# Replacement scan of a nanobody against a methyltransferase DNA binding domain-containing protein

Asp57 is the most distinctive residue of this site: an acidic side chain at the end of a target helix, just before the loop residues Leu58 and Pro59. The target is the methylated-DNA-[protein]-cysteine S-methyltransferase DNA binding domain-containing protein from Cyanophyceae, and the binder is a nanobody of 126 residues. Residues are numbered sequentially along each chain as shown.

Target sequence: MAKSAAFARIKSQVLTLTYSIPVGRVSTYRSLGEHLDVMPRHVAYILTTLKEEEKADLPWYRVVSDNGAVSAPNPVKAKAQMELLAAEGVAIGPQKTILNFAAIFVAAPDLASGIPPQKRSHPAPELSD

Starting nanobody sequence: QVQLQESGGGLVQAGGSLRLSCAASGGTSLIIRLAWFRQAPGKAREFAAGIRIVSGSTDYEDSVKGRFTISRDNAKNTMYLQMNSLKPEDTAVYYCAALDVTNFGSSWDPSSFAYWGKGTQVTVSS

Backbone model:
């Protein structure tokens, strides 16, 4: 477990980013994680361990796995997430994947959260190496 | 800054009704809950009614359940408290309060609410 103060700061930032995702739109654990310089699984841990009272305050269900997969490890939680997304007009197809993912995805840097990226971008020459 | 302004308080006979309004302005995009708290003379400020912005779910203090209804007009950033069947013990200053996402985790504890209105007096005569 990381230091308590650092975890609290990261949790606050994950919640703020998540709250910034508009209705009918989604982001991913990876996009939030990259923006905050933390592992996607730490973002998932924060959002999947919220108490029921806490879930009522946040659109936790608008954060999905890569390519729009609803990959919660518990079938009950996956069903709840899909139902909440469907109520916002998000179409989910076979294998629990969002059908129009590219059209509704918002990357973390594009959210109106007030949270800047937490690490330096790789220089463009890295791609030419 | 979030700014909250209550209106609609006043004097009312027992058994009567009153509707409070709370207009929210400023940087409200990160507000996750709105609530009414009340403070009777000589008593601590206590939770009366609250609404969660995302889910729309509501909570009420037991003594007001069935008599008070909290609602919100998203388009106007305005919260309302409809108070019916008023009793003398409902006499208090009523405060509008807002909790932002950085104070996430408290239930309806007034110490967790960052933004407060100035309050509006409700007086219920017997």
């Amino acid at each position: 477990m990381a230091k308590s103060a650092a975890f609290a700061r990261i949790k606050s930032q994950v919640l703020t980013l998540t709250y910034s995702i508009p209705v009918g739109r989604v982001s991913t654990y990876r996009s939030l994680g990259e923006h905050l310089d933390v592992m996607p699984r730490h973002v998932a841990y924060i959002l999947t361990t919220l108490k029921e009272e806490e879930k009522a305050d946040l659109p936790w269900y608008r954060v999905v796995s890569d390519n729009g997969a609803v990959s919660a490890p518990n079938p009950v939680k996956a069903k709840a997430q899909m139902e909440l997304l469907a109520a916002e007009g998000v179409a989910i197809g076979p294998q629990k994947t969002i059908l129009n993912f590219a059209a509704i995805f918002v990357a973390a840097p594009d959210l109106a959260s007030g949270i800047p990226p937490q690490k330096r971008s790789h220089p463009a020459p890295e791609l030419s190496d | 800054q979030v700014q909250l302004q209550e209106s609609g308080g006043g004097l009312v006979q027992a058994g009567g009704s009153l509707r409070l309004s709370c207009a929210a302005s400023g940087g409200t995009s990160l507000i996750i809950r709105l609530a009414w708290f009340r403070q009777a003379p000589g008593k601590a400020r206590e939770f009366a009614a609250g609404i969660r912005i995302v889910s729309g779910s509501t909570d009420y203090e037991d003594s007001v359940k069935g008599r008070f209804t909290i609602s919100r007009d998203n388009a106007k950033n305005t919260m309302y408290l409809q108070m019916n069947s008023l009793k003398p013990e409902d006499t208090a200053v009523y405060y509008c309060a807002a909790l932002d996402v950085t104070n996430f985790g408290s239930s309806w504890d007034p110490s967790s609410f960052a933004y407060w209105g100035k309050g509006t007096q409700v007086t219920v005569s017997s």

Structures and changes in binding alike are computed, the latter from a structure prediction model's own confidence in each interface; nothing here is measured.

In the starting model, nanobody Arg33 (CDR1) and Arg52 (CDR2) form salt bridges with target Asp57. Nanobody Ile32, Val54 and Phe104 also pack against it. Around this charged center lies a less polar surface, where nanobody Leu30 meets target Thr16, Val101 meets Leu15 and Thr16, and Phe104 reaches Leu15, Leu50 and Leu58. Each design below is compared with the reference, meaning the best design so far.

## Val54Pro + Thr102Val

This design changes CDR2 position 54 and CDR3 position 102 of the nanobody. It is expected to reduce affinity greatly, so the starting design stays the reference. Val54 packs on target Tyr19, Asp57, Leu58 and Pro59, while Thr102 only grazes Ser12. Neither new side chain is placed with confidence. Proline restricts the backbone, which may disturb the CDR2 loop.

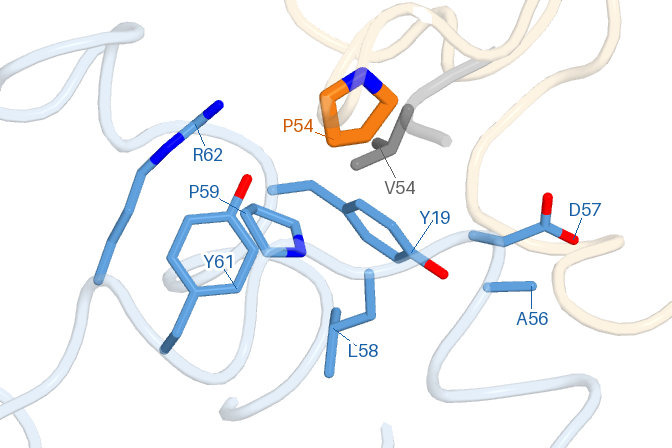
Val54Pro, with the old side chain in gray, the new one in orange and target residues in blue, including Tyr19, Asp57, Leu58 and Pro59. These views use one predicted model apiece and draw its polar contacts as dashes; only those that persist from model to model count as bonds in the text.

## Val54Leu + Thr102Val

Here the same CDR3 replacement accompanies leucine at position 54. Predicted affinity rises, and both replacements are carried into the reference. Leu54 keeps the packing on target Asp57, Leu58 and Pro59 but gives up Tyr19, and the backbone of Val102 now hydrogen-bonds to Ser12. Leucine's larger nonpolar side chain probably suits Leu58 and Pro59. The gain cannot be divided between the two positions, but since Val102 is common to this design and the previous one, leucine is clearly predicted to serve better than proline at 54.

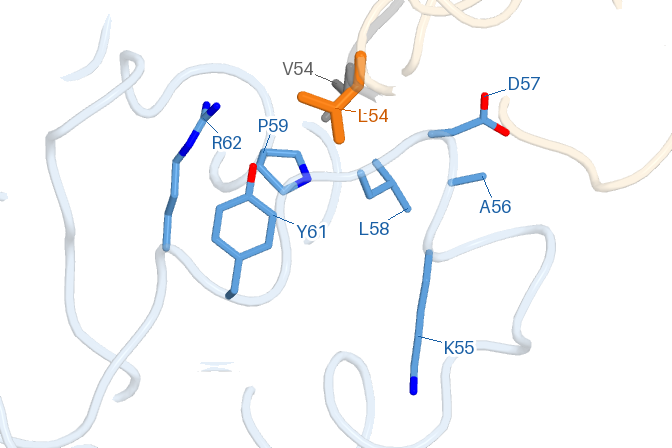
Val54Leu beside target residues Asp57, Leu58 and Pro59.

## Val101Asn

Position 101 lies in CDR3, facing the target helix that carries Leu15 and Thr16. With asparagine there, the design scores below the reference in the prediction, and valine is kept. Val101 packs on both target residues; Asn101 instead hydrogen-bonds to Thr16. Nanobody Arg33 and Arg52 gain salt bridges with Glu53, yet their packing on Asp57 is lost, as is that of Leu30 on Thr16. A polar side chain is probably a poor match for Leu15.

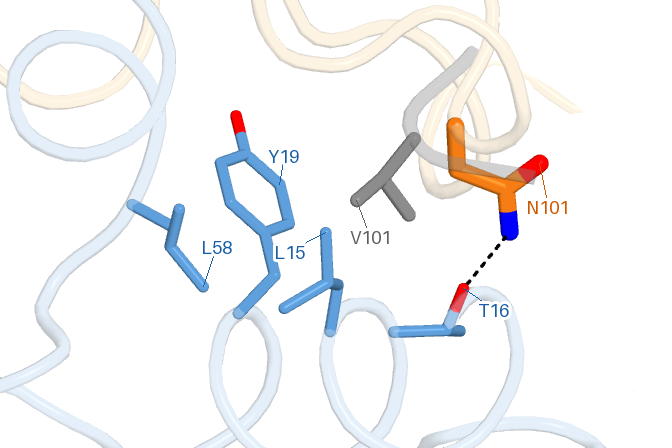
Val101Asn near target residues Leu15, Thr16 and Tyr19.

## Ser29Val + Leu30Trp

These neighboring CDR1 replacements are expected to hurt binding badly, and the reference is unchanged. Ser29 has only a slight contact with target Tyr19, whereas Leu30 packs on Thr16. The model places neither new side chain confidently. Tryptophan's bulk may be too much for the space leucine fills, though the pair does not show which replacement matters more.

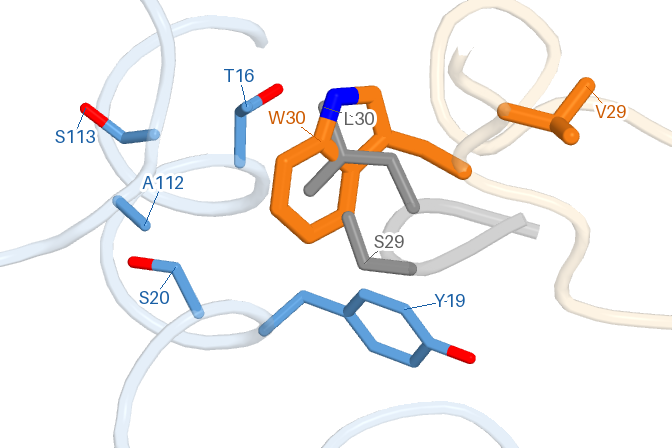
Leu30Trp, drawn together with Ser29Val, near target residues Thr16, Tyr19 and Ser20.

## Leu54Arg + Phe104Val

This design places a charged side chain in CDR2 and a smaller nonpolar one in CDR3. Predicted affinity is essentially level with the reference, which therefore stays in place. Arg54 hydrogen-bonds to the backbone of target Lys55 and Ala56 and still packs on Leu58 and Pro59, but no longer on Asp57. Val104 retains all of Phe104's partners: Leu15, Glu54, Asp57 and Leu58. Elsewhere, Val101 gains Tyr19 and the Gly105 backbone gains a hydrogen bond to Asp57, while Arg33 and Arg52 lose packing on Asp57 and Ser55 loses its hydrogen bond to the Ala56 backbone. These gains and losses may roughly cancel.

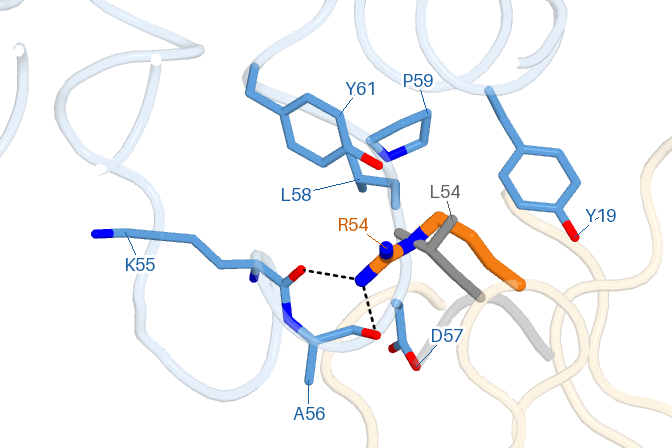
Leu54Arg near target residues Lys55, Ala56, Leu58 and Pro59.

## Leu30Pro + Ser55Gly

One replacement falls in CDR1, the other in CDR2. Together they are expected to reduce affinity by a large margin, and neither is kept. Pro30 still packs on target Thr16 and adds Tyr19. Gly55, lacking a side chain, loses both the packing on Ala56 and the hydrogen bond to its backbone; the Val102 backbone also loses its hydrogen bond to Ser12. Proline stiffens a backbone and glycine loosens it, so altered loop shapes are a possible cause, with the two effects inseparable here.

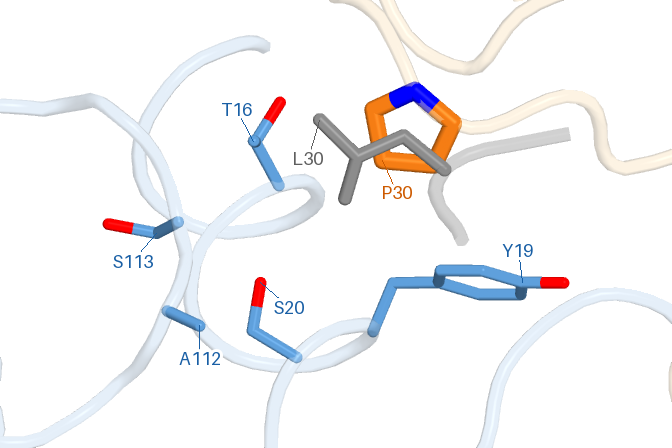
Leu30Pro near target residues Thr16 and Tyr19.

## Ile53Pro

Ile53 sits in CDR2, at the margin of the contact surface. Proline at this position is expected to hurt, and isoleucine remains in the reference. The direct contact hardly changes, being a light touch on target Tyr19 before and after. What disappears is the packing of nearby Ser55 on Ala56. Proline's rigidity may be felt along the loop rather than at position 53 itself.

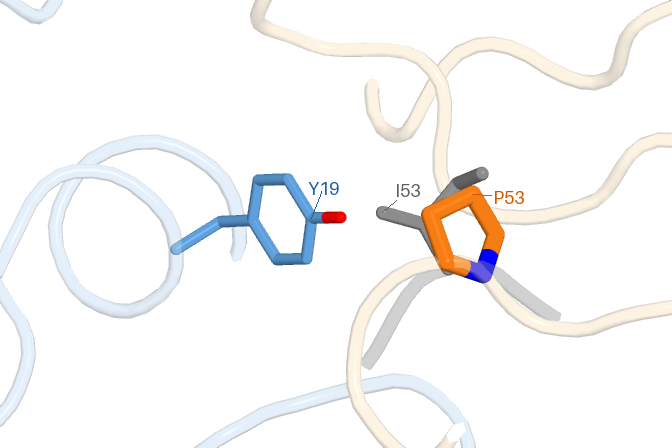
Ile53Pro near target residue Tyr19.

## Leu30Ile + Arg52Tyr

This pair joins a conservative CDR1 replacement to the loss of a CDR2 arginine. The design scores far below the reference in the prediction, which stands. Leu30 packs on target Thr16; Arg52 packs on Ala56 and Asp57 and forms a salt bridge with Asp57. Neither Ile30 nor Tyr52 has a dependable position in the model. Tyrosine lacks the positive charge that pairs with Asp57, a likely part of the problem, although isoleucine's share is unknown.

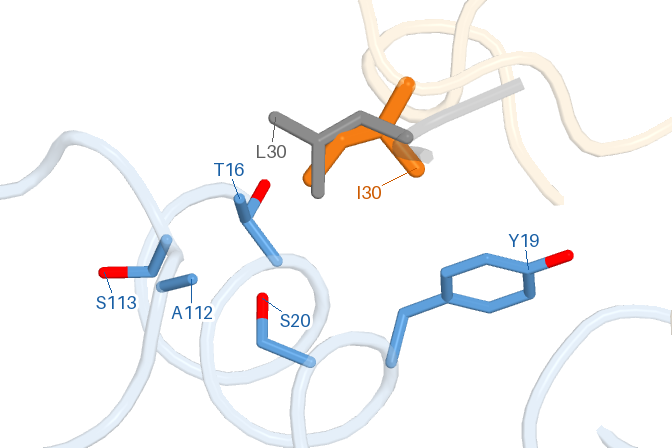
Leu30Ile near target residues Thr16, Tyr19 and Ser20.

## Ser55Thr + Ser106Thr

Two serines, one in CDR2 and one in CDR3, become threonines. The design is expected to enhance affinity, and both threonines enter the reference. Thr55 makes only marginal contact with target Ala56, without Ser55's hydrogen bond to the backbone there. Thr106, by contrast, packs on Glu53 and Glu54, where Ser106 merely brushed Glu53, and Val101 now reaches Tyr19. Threonine's additional methyl group may help at position 106, but the pair is not separated.

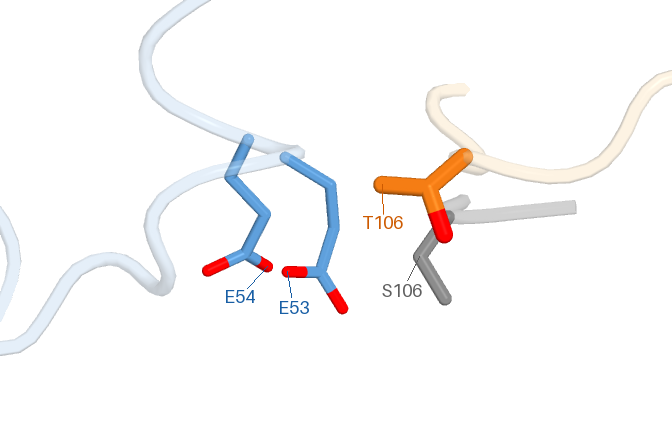
Ser106Thr near target residues Glu53 and Glu54.

## Gly105Ser

Position 105 is in CDR3, next to the new Thr106. With serine there, predicted affinity rises again, and Ser105 joins the reference. Gly105 has no lasting target contact, and Ser105 has only a faint one with Asp57. The contacts do not really account for the gain.

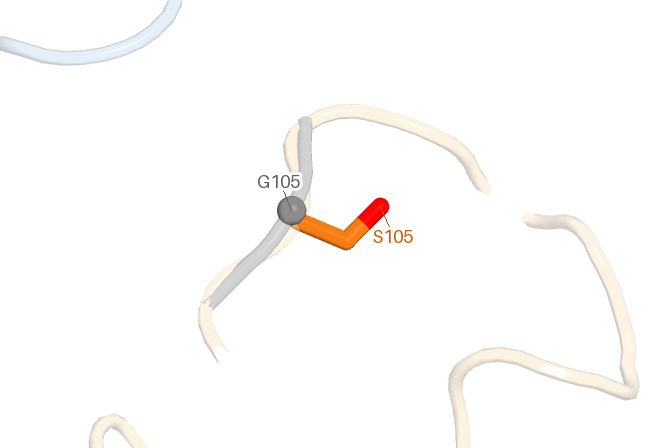
Gly105Ser, with no target residue close enough to be drawn.

## Ser29Arg

This CDR1 replacement introduces a long, positively charged side chain. Predicted affinity stays about where it was, and serine is retained. Ser29 lightly touches target Tyr19; Arg29 packs on Ala112 instead. The small nonpolar side chain of Ala112 offers no charge for the arginine to pair with, which may be why the new contact brings no clear benefit.

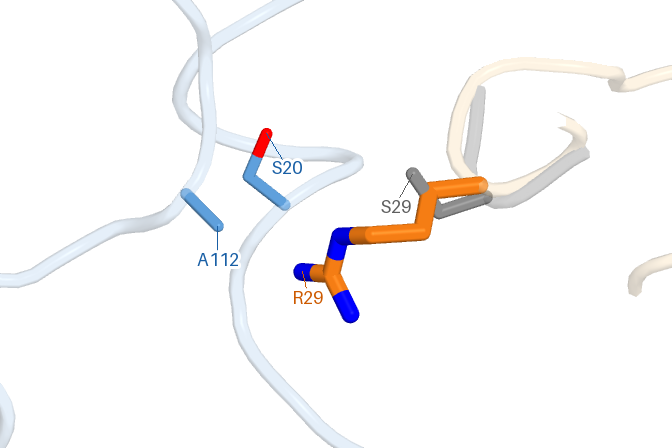
Ser29Arg near target residues Ser20 and Ala112.

## Val101Leu + Phe104Asn

Both replacements are in CDR3. The design is expected to reduce affinity sharply, leaving the reference as it was. Leu101 keeps target Leu15, Thr16 and Tyr19 and adds Leu58. Asn104 hydrogen-bonds to Glu54 but drops Phe104's packing on Leu15 and Leu58. The contact of Leu30 with Thr16 and the Val102 backbone hydrogen bond to Ser12 vanish too. Replacing a large aromatic side chain with a small polar one is a plausible cause, though Leu101 may contribute.

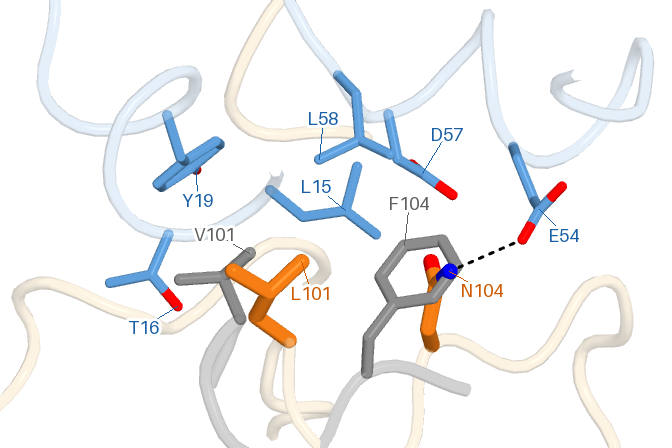
Val101Leu and Phe104Asn near target residues Leu15, Thr16, Glu54 and Leu58.

## Ser29Asp + Arg52Ser

CDR1 gains a negative charge here, while CDR2 loses a positive one. A large drop in affinity is predicted, and neither replacement is adopted. Asp29 touches target Tyr19 as slightly as Ser29 does. Ser52 hydrogen-bonds to Asp57 but cannot form Arg52's salt bridge. Thr55 gains a hydrogen bond to the Ala56 backbone, while Ile32 loses its packing on Asp57. Both replacements make the binder more negative near an acidic site, which probably weakens the charge match.

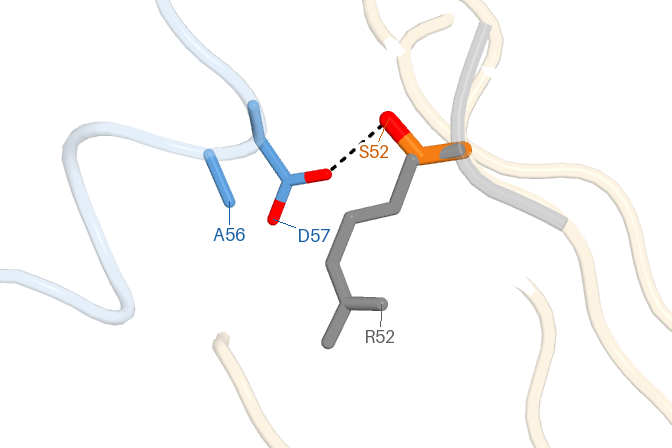
Arg52Ser near target residues Ala56 and Asp57.

## Leu54Val + Phe104Lys

This design returns position 54 to the starting valine and puts a positive charge at position 104. It scores far below the reference in the prediction, so Leu54 and Phe104 stay. Those two side chains cover target Leu58 from CDR2 and CDR3, with Phe104 also on Leu15 and Glu54; neither replacement settles into a confident position. Lysine may suit Glu54's charge, but it is a poor match for the two leucines.

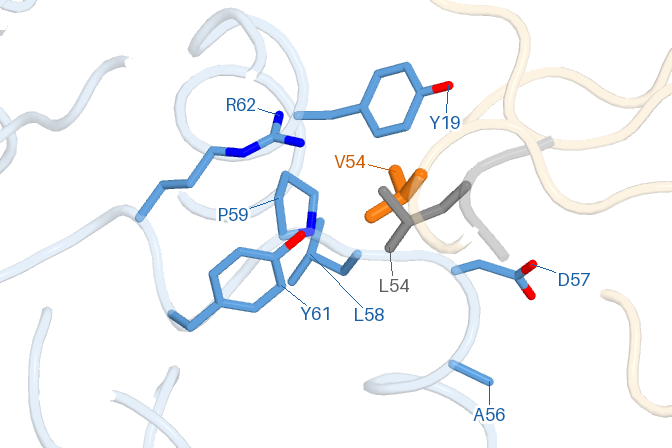
Leu54Val near target residues Asp57, Leu58 and Pro59.

## Arg33Phe + Phe104Asn

An aromatic side chain replaces an arginine in CDR1 as asparagine replaces the CDR3 phenylalanine. The combination is expected to hurt binding severely, and the reference holds. Arg33 packs on target Asp57 and forms a salt bridge with it; Phe104 packs on Leu15, Glu54 and Leu58. Neither new side chain is modelled with confidence. Phe33 has no charge to offer Asp57, a probable factor alongside the loss of Phe104.

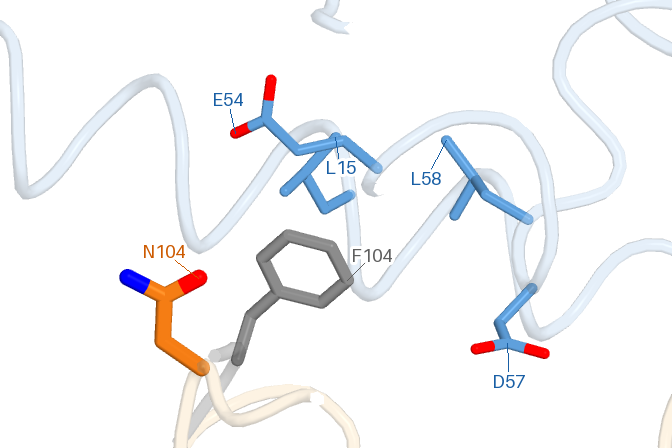
Phe104Asn near target residues Leu15, Glu54 and Leu58.

## Val102His

Val102, in CDR3, meets the target through its backbone. With histidine there, predicted affinity is practically unchanged, and valine is kept. The backbone hydrogen bond to target Ser12 persists, His102 adds packing on Thr16, and Thr55 regains both its packing on Ala56 and a hydrogen bond to that residue's backbone. The contacts do not explain why these additions bring no gain.

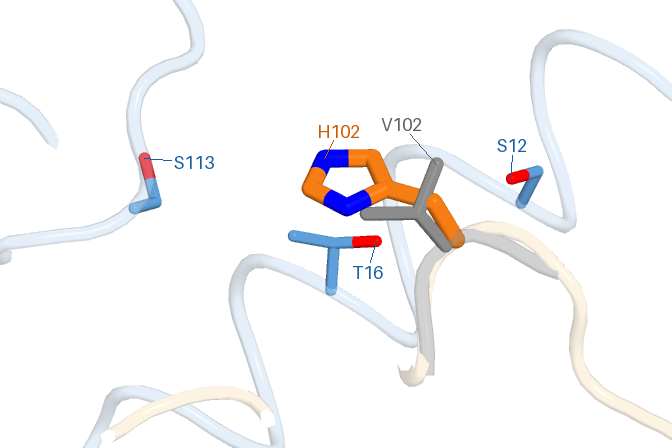
Val102His near target residues Ser12 and Thr16.

## Overall best design

The best design is the reference carrying Val54Leu, Ser55Thr, Thr102Val, Gly105Ser and Ser106Thr. Its predicted affinity is far above that of the starting nanobody, and its interface is modelled with confidence.

Best nanobody sequence: QVQLQESGGGLVQAGGSLRLSCAASGGTSLIIRLAWFRQAPGKAREFAAGIRILTGSTDYEDSVKGRFTISRDNAKNTMYLQMNSLKPEDTAVYYCAALDVVNFSTSWDPSSFAYWGKGTQVTVSS

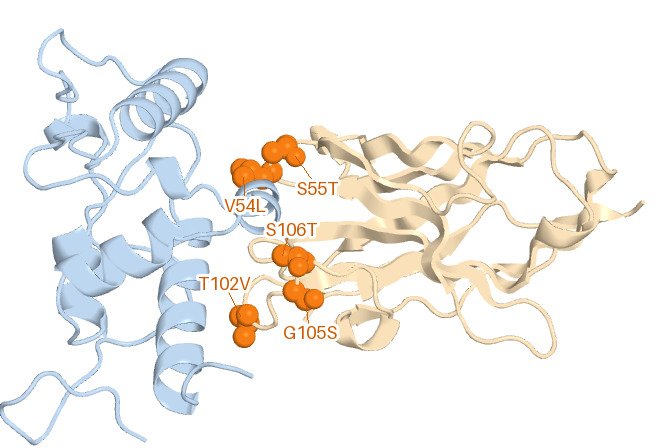
The whole complex, with the target in pale blue, the nanobody in pale orange and the side chains that differ from the start as orange spheres.

## What this target favors in a binder

The predictions favor positive charge facing target Asp57. Nanobody Arg33 and Arg52 supply it, and every design that removes either one falls far, though always with a second replacement present. Hydrogen bonding alone, as with Ser52, does not appear to make up for the lost charge.

Around that center, they favor nonpolar side chains. Position 101 suits valine against Leu15, Thr16 and Tyr19, and asparagine is predicted to be worse there on its own. Position 104 suits phenylalanine against Leu15 and Leu58; valine is tolerated alongside Arg54, while asparagine and lysine appear only in designs that fall far. At position 54, leucine is favored over proline, and arginine seems tolerable. Leu30 is best left alone, since tryptophan, proline and isoleucine all occur in poor designs, if never by themselves.

The CDR3 edge favors small additions: Ser105, and probably Thr106 against Glu53 and Glu54. Position 102 accepts valine or histidine, consistent with its contact to Ser12 running through the backbone. Position 29 gains nothing from arginine. Proline in CDR2 is best avoided, at position 53 as well as 54.